Designing a nanobody against a LysR family transcriptional regulator

The target was a LysR family transcriptional regulator from the Terrabacteria group, possibly a single domain of the full protein.

Target sequence: MELRTLRYFLAVAGEENITKAADILHVTQPTLSRQMIDLEKELGTTLMLRGKSRLTLTDDGIFFRQRAEEIVELADRLDKGFWM

Starting nanobody: QVQLQESGGGLVQAGGSLRLSCAASGGTISTYSMAWFRQAPGKAREFAAGITGGRDLTDYEDSVKGRFTISRDNAKNTMYLQMNSLKPEDTAVYYCAAFEGYSVALLGYDDVYDYWGKGTQVTVSS

Predicted complex (target, then binder):
């Protein structure tokens, strides 16, 4: 599991739309889809649901989002610590 | 290397039923998400129904919801599509497809599927 994959997932969850998330991340939609498939395979669970007009999260997805936010924040604080 | 073979297509009158089968070889399907896509003459290929690996979560396109039921028998390494209350607009070539993963949100995206069958014709006459 890479930090980039967590940032990708957070973008998908925040935009509630994989195509919009891909645009913001400057990657192709097939690339982002593959990353999300691989993430769910690594975790052995489903994180996301196909909503009628928007993507939503499973209970596992909500839990993972919260953990991913904490990990990314910690990584960002660590990075800032080196510049100080 | 999963290989997929559809069967069960044919000609049926409106209101009738058909059951499509997608037999897999070269790997077990239990960790694979699988789907049926269909393509009517002169139209783009569209998602009809899908089932995730692992927990068998299902999703359906609105136009088939309540009429089509997707299922899987891991012991037979086969996915099925039960099609009831068929309409002339259901006429299409039906393709089965698979990718390894659990993503229910991505079942409808044809570019995530690594393996495809050759298709089976379903014709619904009025």

Residues are numbered sequentially along each chain, not by an antibody scheme. The site on the target comprised helical residues (Ile18, Thr19, Gln29, Pro30, Ser33, Arg34, Met36, Ile37, Glu40 and Lys41), a loop (Gly44 to Thr46) and a strand (Met48 to Arg50). The starting nanobody met it mainly through CDR3, with help from CDR2 and one framework residue. All structures and binding outcomes described here were computed, and none was measured.

Every mutation was in the nanobody. Each mutant was built from, and compared with, the best design so far, called the incumbent.

1. Ser103Gly removed a CDR3 hydroxyl that hydrogen-bonded to the target's Glu40. The mutant was inferior by the score. It could not be placed reliably on the target, so its contacts were unknown, but losing the hydrogen bond and loosening the loop were both plausible costs.

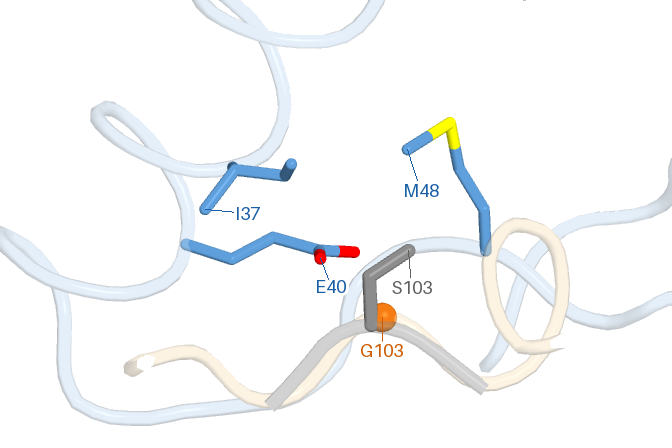
Ser103Gly is shown with the old side chain in gray, the new residue in orange, and target residues Ile37, Glu40 and Met48 in blue. These views use one predicted model apiece and draw its polar contacts as dashes; only those that persist from model to model count as bonds in the text.

2. Tyr102Ala+Ser103Thr changed the same serine and its CDR3 neighbor, a tyrosine that lay against target Lys41, Gly44 and Thr45 and made a backbone hydrogen bond to Thr46. The pair brought a predicted loss, with no dependable structure. Alanine probably gave up packing surface, although the two effects could not be separated here.

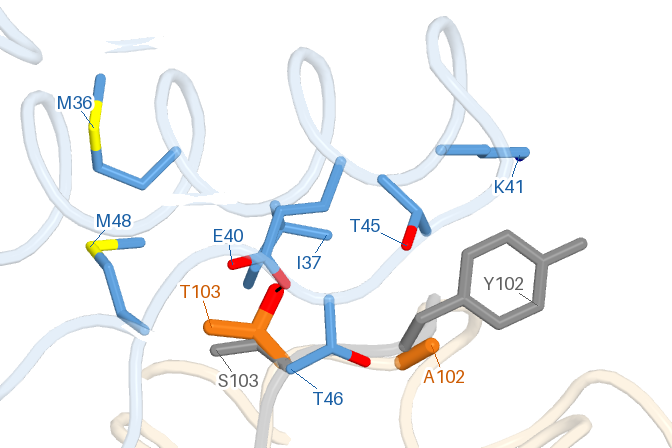
Tyr102Ala+Ser103Thr is shown with target residues including Glu40, Lys41, Thr45 and Thr46.

3. Val112Ala shortened a CDR3 side chain that rested on the target's Ile37. By the score, this was inferior to the incumbent. The binding geometry was uncertain, but removing two methyl groups may have left the hydrophobic isoleucine less well covered.

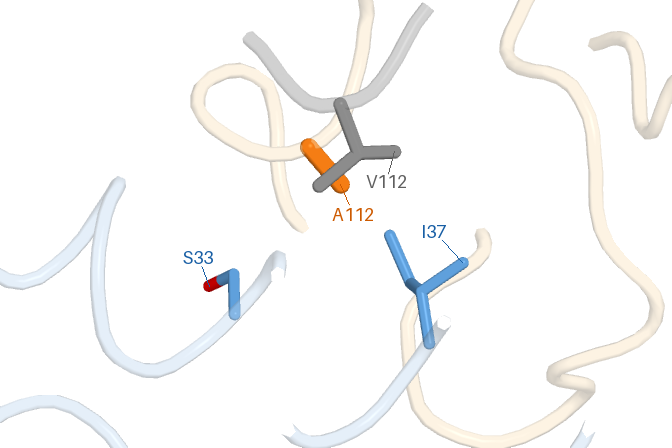
Val112Ala appears beside target Ser33 and Ile37.

4. Leu57Lys put a positive charge in CDR2, where leucine touched Thr46 of the target loop. A predicted loss followed, and the lysine's position could not be established. A charged group is costly to shield from water, which may have made it a poor substitute in a packing contact.

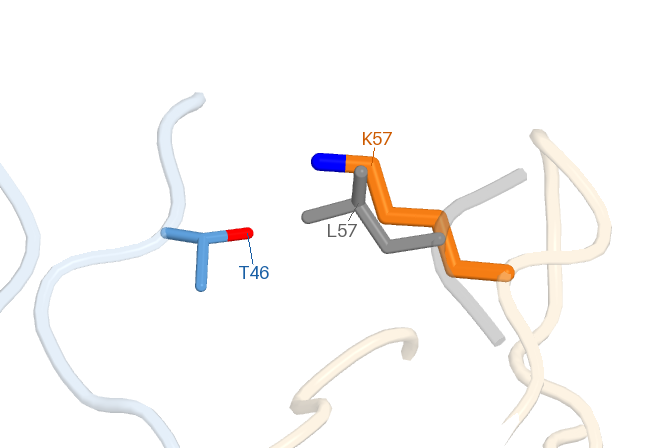
Leu57Lys is drawn with target Thr46.

5. Ser103Gly+Asp111Ser removed the hydroxyl bonded to target Glu40 and replaced a CDR3 aspartate that lay against target Pro30. The combination was inferior by the score and gave no trustworthy pose. Since Ser103Gly had already been unfavorable alone, this revealed little about serine at 111.

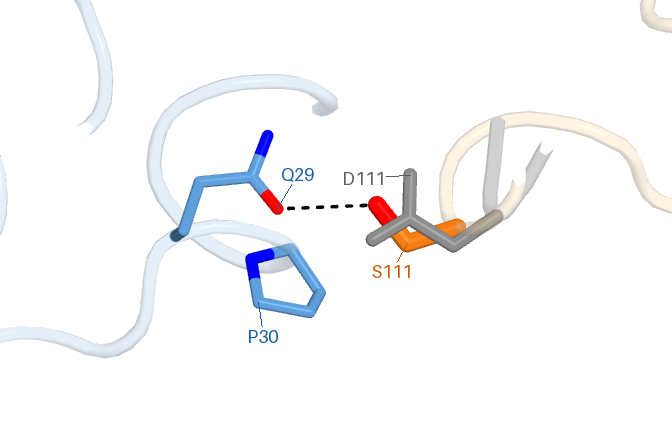
Asp111Ser is shown near target Gln29 and Pro30.

6. Tyr102Arg exchanged the aromatic ring lying on target Lys41, Gly44 and Thr45 for a long, cationic side chain. The result was a predicted loss. No new contacts could be assigned, though repulsion from Lys41 was a reasonable suspicion.

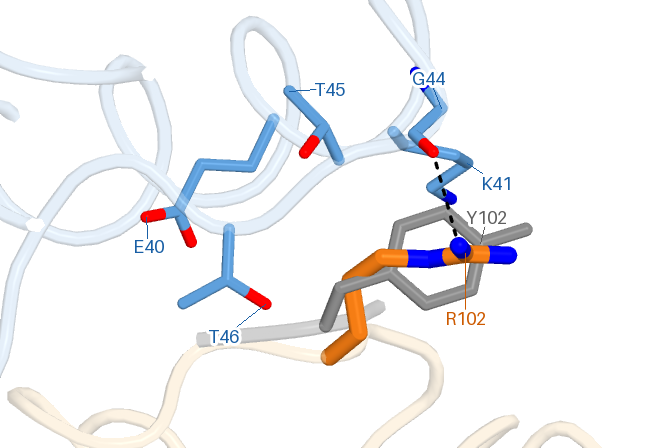
Tyr102Arg appears with target Glu40, Lys41 and Gly44 to Thr46.

7. Leu106Gly deleted the CDR3 side chain that sat against Ser33 and Ile37 on a target helix. This mutant proved inferior by the score, and its placement was unresolved. Glycine probably left a gap over the helix and made the loop more flexible.

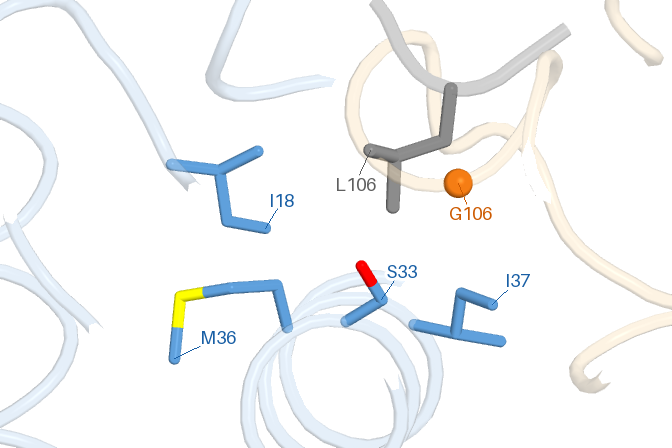
Leu106Gly is shown among target Ile18, Ser33, Met36 and Ile37.

8. Ser103Thr, now alone, added a methyl group to the residue that hydrogen-bonded to target Glu40. It produced a predicted loss, without a reliable model of the complex. A hydroxyl was evidently not enough, perhaps because the branched side chain crowded its neighbors or turned the hydroxyl away. This mutation could also have accounted for the outcome of mutant 2.

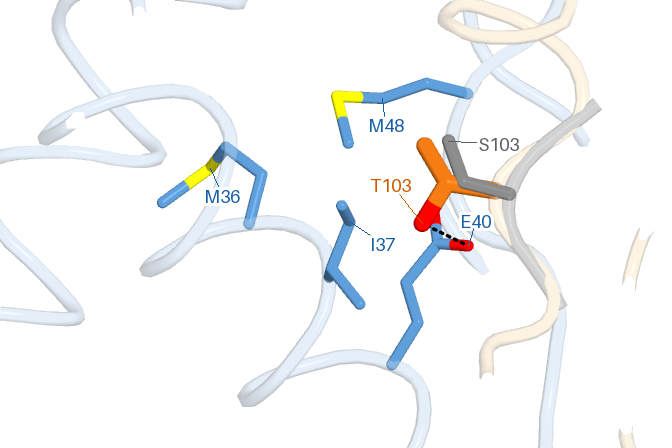
Ser103Thr is drawn with target Met36, Ile37, Glu40 and Met48.

9. Asp59Lys reversed the charge of a CDR2 residue that formed a salt bridge with the target's Arg50. The mutant was inferior by the score. Its contacts remained unclear, but the likely cause was that an attraction had become a repulsion.

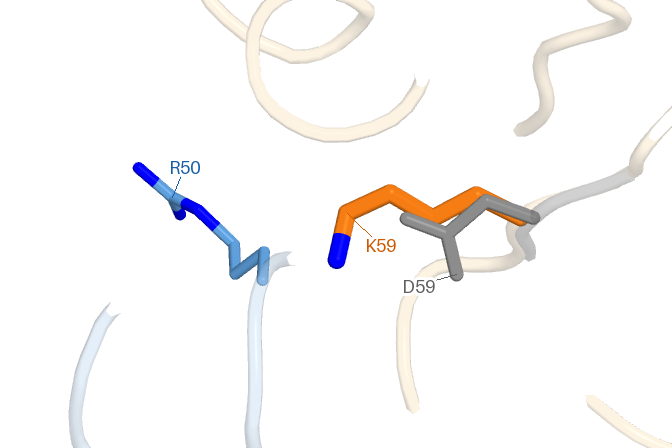
Asp59Lys appears next to target Arg50.

10. Tyr102Trp enlarged the ring that lay against target Lys41, Gly44 and Thr45. The score was essentially unchanged, and the incumbent kept its tyrosine. Although no firm pose emerged, the contrast with arginine suggested that this position accepted bulk more readily than positive charge.

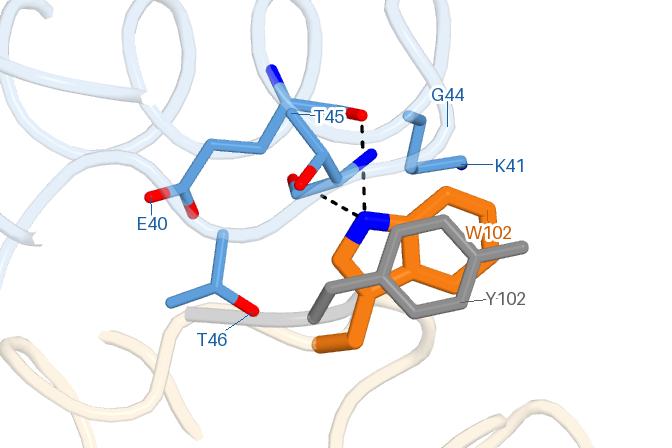
Tyr102Trp is shown with target Glu40, Lys41 and Gly44 to Thr46.

11. Asp111Arg replaced the short acid beside target Pro30 with a long base. This registered as a predicted loss. With no credible structure to inspect, either the size or the charge of arginine could have been responsible.

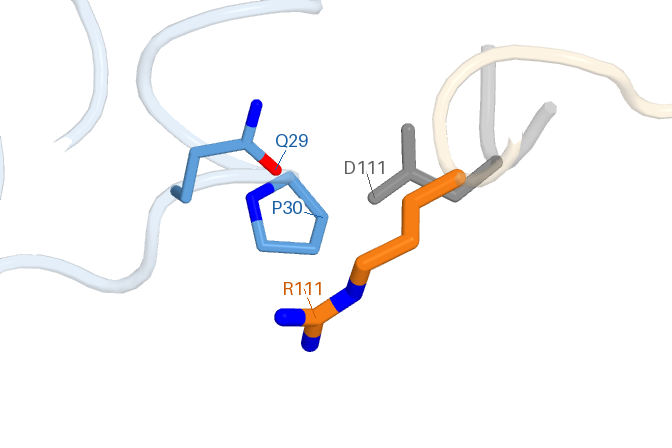
Asp111Arg is drawn beside target Gln29 and Pro30.

12. Leu106Met offered an unbranched hydrophobic side chain where leucine touched target Ser33 and Ile37. It scored about level with the incumbent and was not adopted. Its contacts were undetermined, but methionine presumably supplied a similar nonpolar volume.

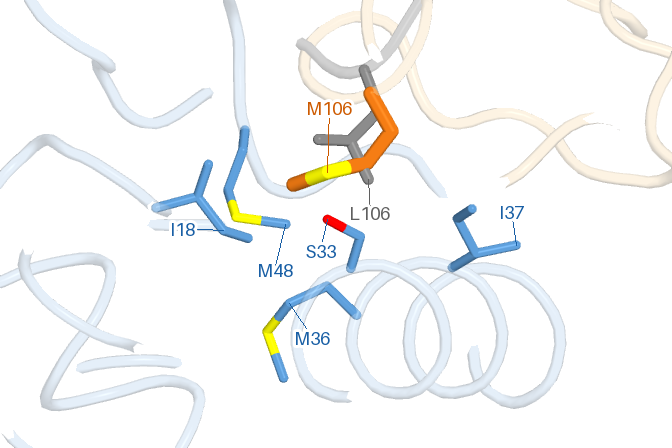
Leu106Met appears among target Ile18, Ser33, Met36, Ile37 and Met48.

13. Gly108Tyr added an aromatic ring at a CDR3 position that had no consistent contact with the target. The mutant was superior by the score and became the incumbent. The tyrosine lay against target Arg50, the salt-bridge partner of the nanobody's Asp59 and Glu61. Aromatic rings pair well with arginine's flat, charged end and its aliphatic stem, so this added contact probably explained the predicted gain.

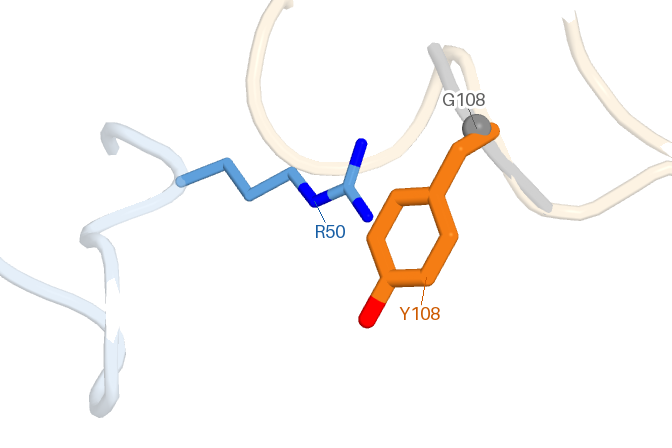
Gly108Tyr is shown with target Arg50.

14. Leu106Thr placed a smaller, partly polar residue where leucine met target Ser33 and Ile37. Against the new incumbent it was a predicted loss, and its pose was unreliable. Taken with glycine and methionine, the result implied that this position needed a fairly large hydrophobic side chain.

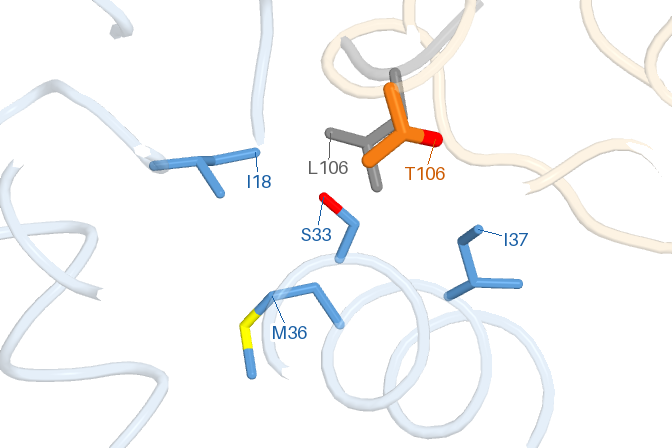
Leu106Thr is drawn with target Ile18, Ser33, Met36 and Ile37.

15. Tyr108Trp+Tyr109Phe enlarged the ring on target Arg50 and removed the hydroxyl from the adjacent CDR3 tyrosine, which touched target Ile18 and Gln29. Together they were inferior by the score, with no well-defined complex. Tryptophan may have fitted poorly, or the hydroxyl may have mattered, but neither mutation was tested alone.

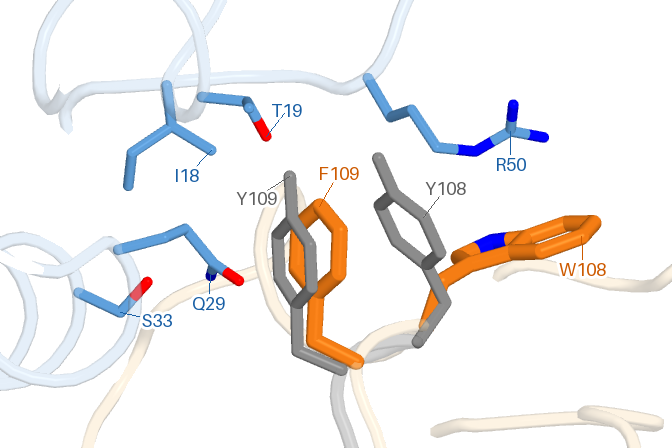
Tyr108Trp+Tyr109Phe appears with target Ile18, Thr19, Gln29, Ser33 and Arg50.

16. Asp111Asn turned the carboxylate beside target Pro30 into a neutral amide of similar size. A predicted gain resulted, and the mutation joined Gly108Tyr in the incumbent. Asparagine kept the Pro30 contact and added a hydrogen bond to target Gln29. Unlike a carboxylate, an amide can donate hydrogen bonds as well as accept them, which likely suited this uncharged patch.

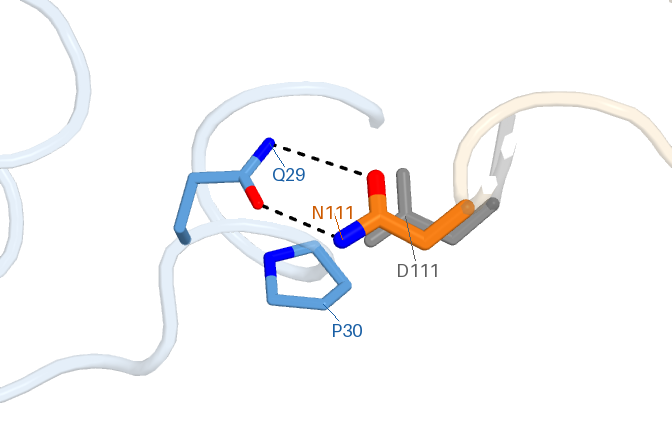
Asp111Asn is shown beside target Gln29 and Pro30.

17. Tyr108Asn+Asp114Glu replaced the ring on target Arg50 with a small amide and lengthened a CDR3 acid that formed a salt bridge with target Arg34. By the score, the pair was inferior. Asn108 still touched Arg50, whereas Glu114 only grazed Arg34 and made no salt bridge. The lost ion pair, the smaller surface at 108, or both may have been the cause.

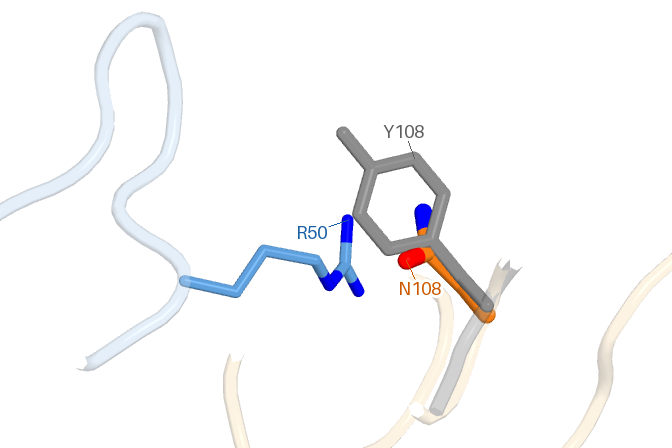
Tyr108Asn is drawn next to target Arg50.

18. Leu57Met+Tyr102Ile changed two residues near the target loop. In the incumbent, Leu57 touched target Thr46, while Tyr102 rested on target Lys41 and made a backbone hydrogen bond to Thr46. The predicted gain was large, and both mutations were carried forward. Met57 kept the Thr46 contact. Ile102 lacked the hydrogen bond but fitted against target Glu40, Lys41, Gly44 and Thr45. A compact hydrophobic residue may have suited this junction of helix and loop, although neither mutation could be credited separately.

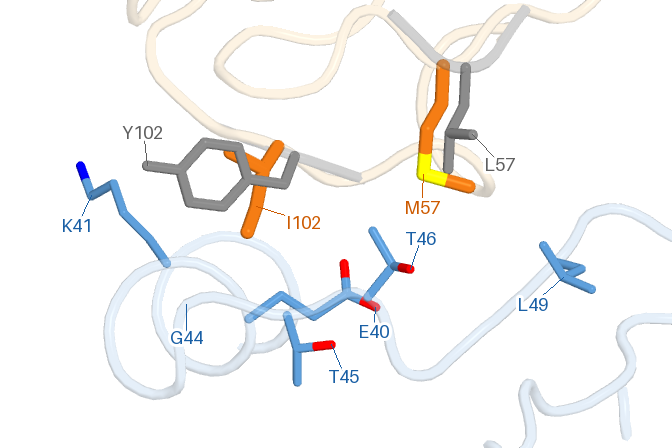
Leu57Met+Tyr102Ile appears with target Glu40, Lys41, Gly44 to Thr46 and Leu49.

19. Asp56Gly removed a CDR2 side chain that made no persistent contact with the target. The prediction showed no clear change, so the incumbent stood. Glycine did not engage the target either, which probably explained the neutral result, even though the nanobody's Ile102 lost its contact with target Lys41.

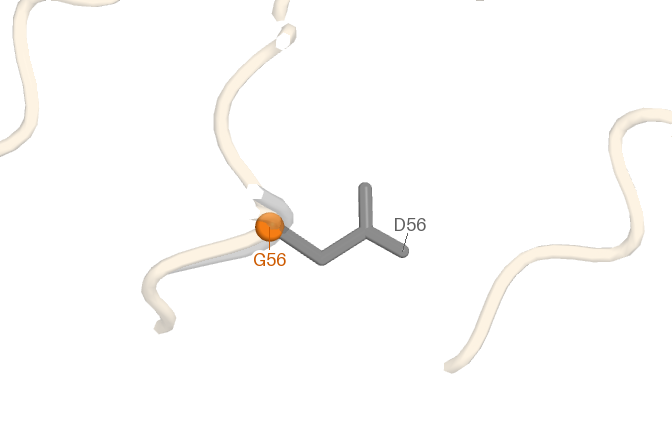
Asp56Gly is shown with no target residue near enough to be drawn.

The best design was mutant 18, which carried Leu57Met+Tyr102Ile+Gly108Tyr+Asp111Asn. It was far superior to the starting nanobody by the score, and its interface was predicted with confidence.

Final nanobody: QVQLQESGGGLVQAGGSLRLSCAASGGTISTYSMAWFRQAPGKAREFAAGITGGRDMTDYEDSVKGRFTISRDNAKNTMYLQMNSLKPEDTAVYYCAAFEGISVALLYYDNVYDYWGKGTQVTVSS

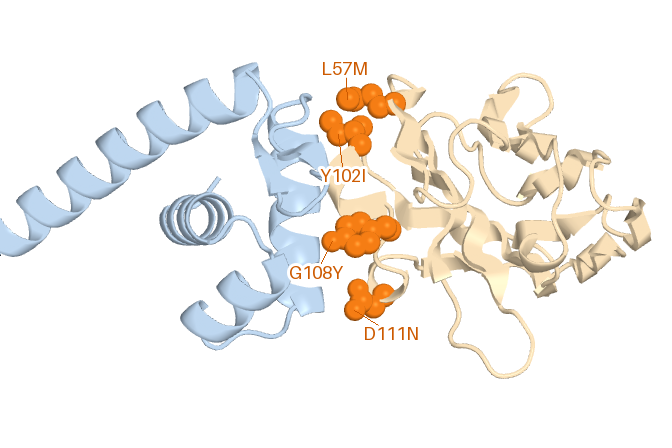
The whole final complex is shown with the target in pale blue, the nanobody in pale orange and the side chains that differ from the start as orange spheres.

The predictions favored a binder that covered the target's Ile37 with hydrophobic side chains, here Phe99, Leu106 and Val112. Methionine was tolerated at 106, but glycine or threonine there, and alanine at 112, were disfavored. The nanobody's Ala105 extended the packing to target Met48 and Leu49, and its Tyr109 to target Ile18 and Gln29, though neither was probed alone. Around the target loop, the favored residues were uncharged ones suited to packing, with Met57 and Ile102 the best pair tried.

Among polar contacts, the predictions favored the binder's Asp59 and framework Glu61 paired with target Arg50, with Tyr108 lying against the same arginine. They also favored short, well-matched partners elsewhere: Ser103 for target Glu40, Asn111 for target Gln29 and Pro30, and, less certainly, Asp114 for target Arg34. The changes to avoid, by these predictions, were positive charge at binder positions 57, 59, 102 or 111, glycine or threonine at 103, and any shrinking of the hydrophobic side chains at 106 and 112.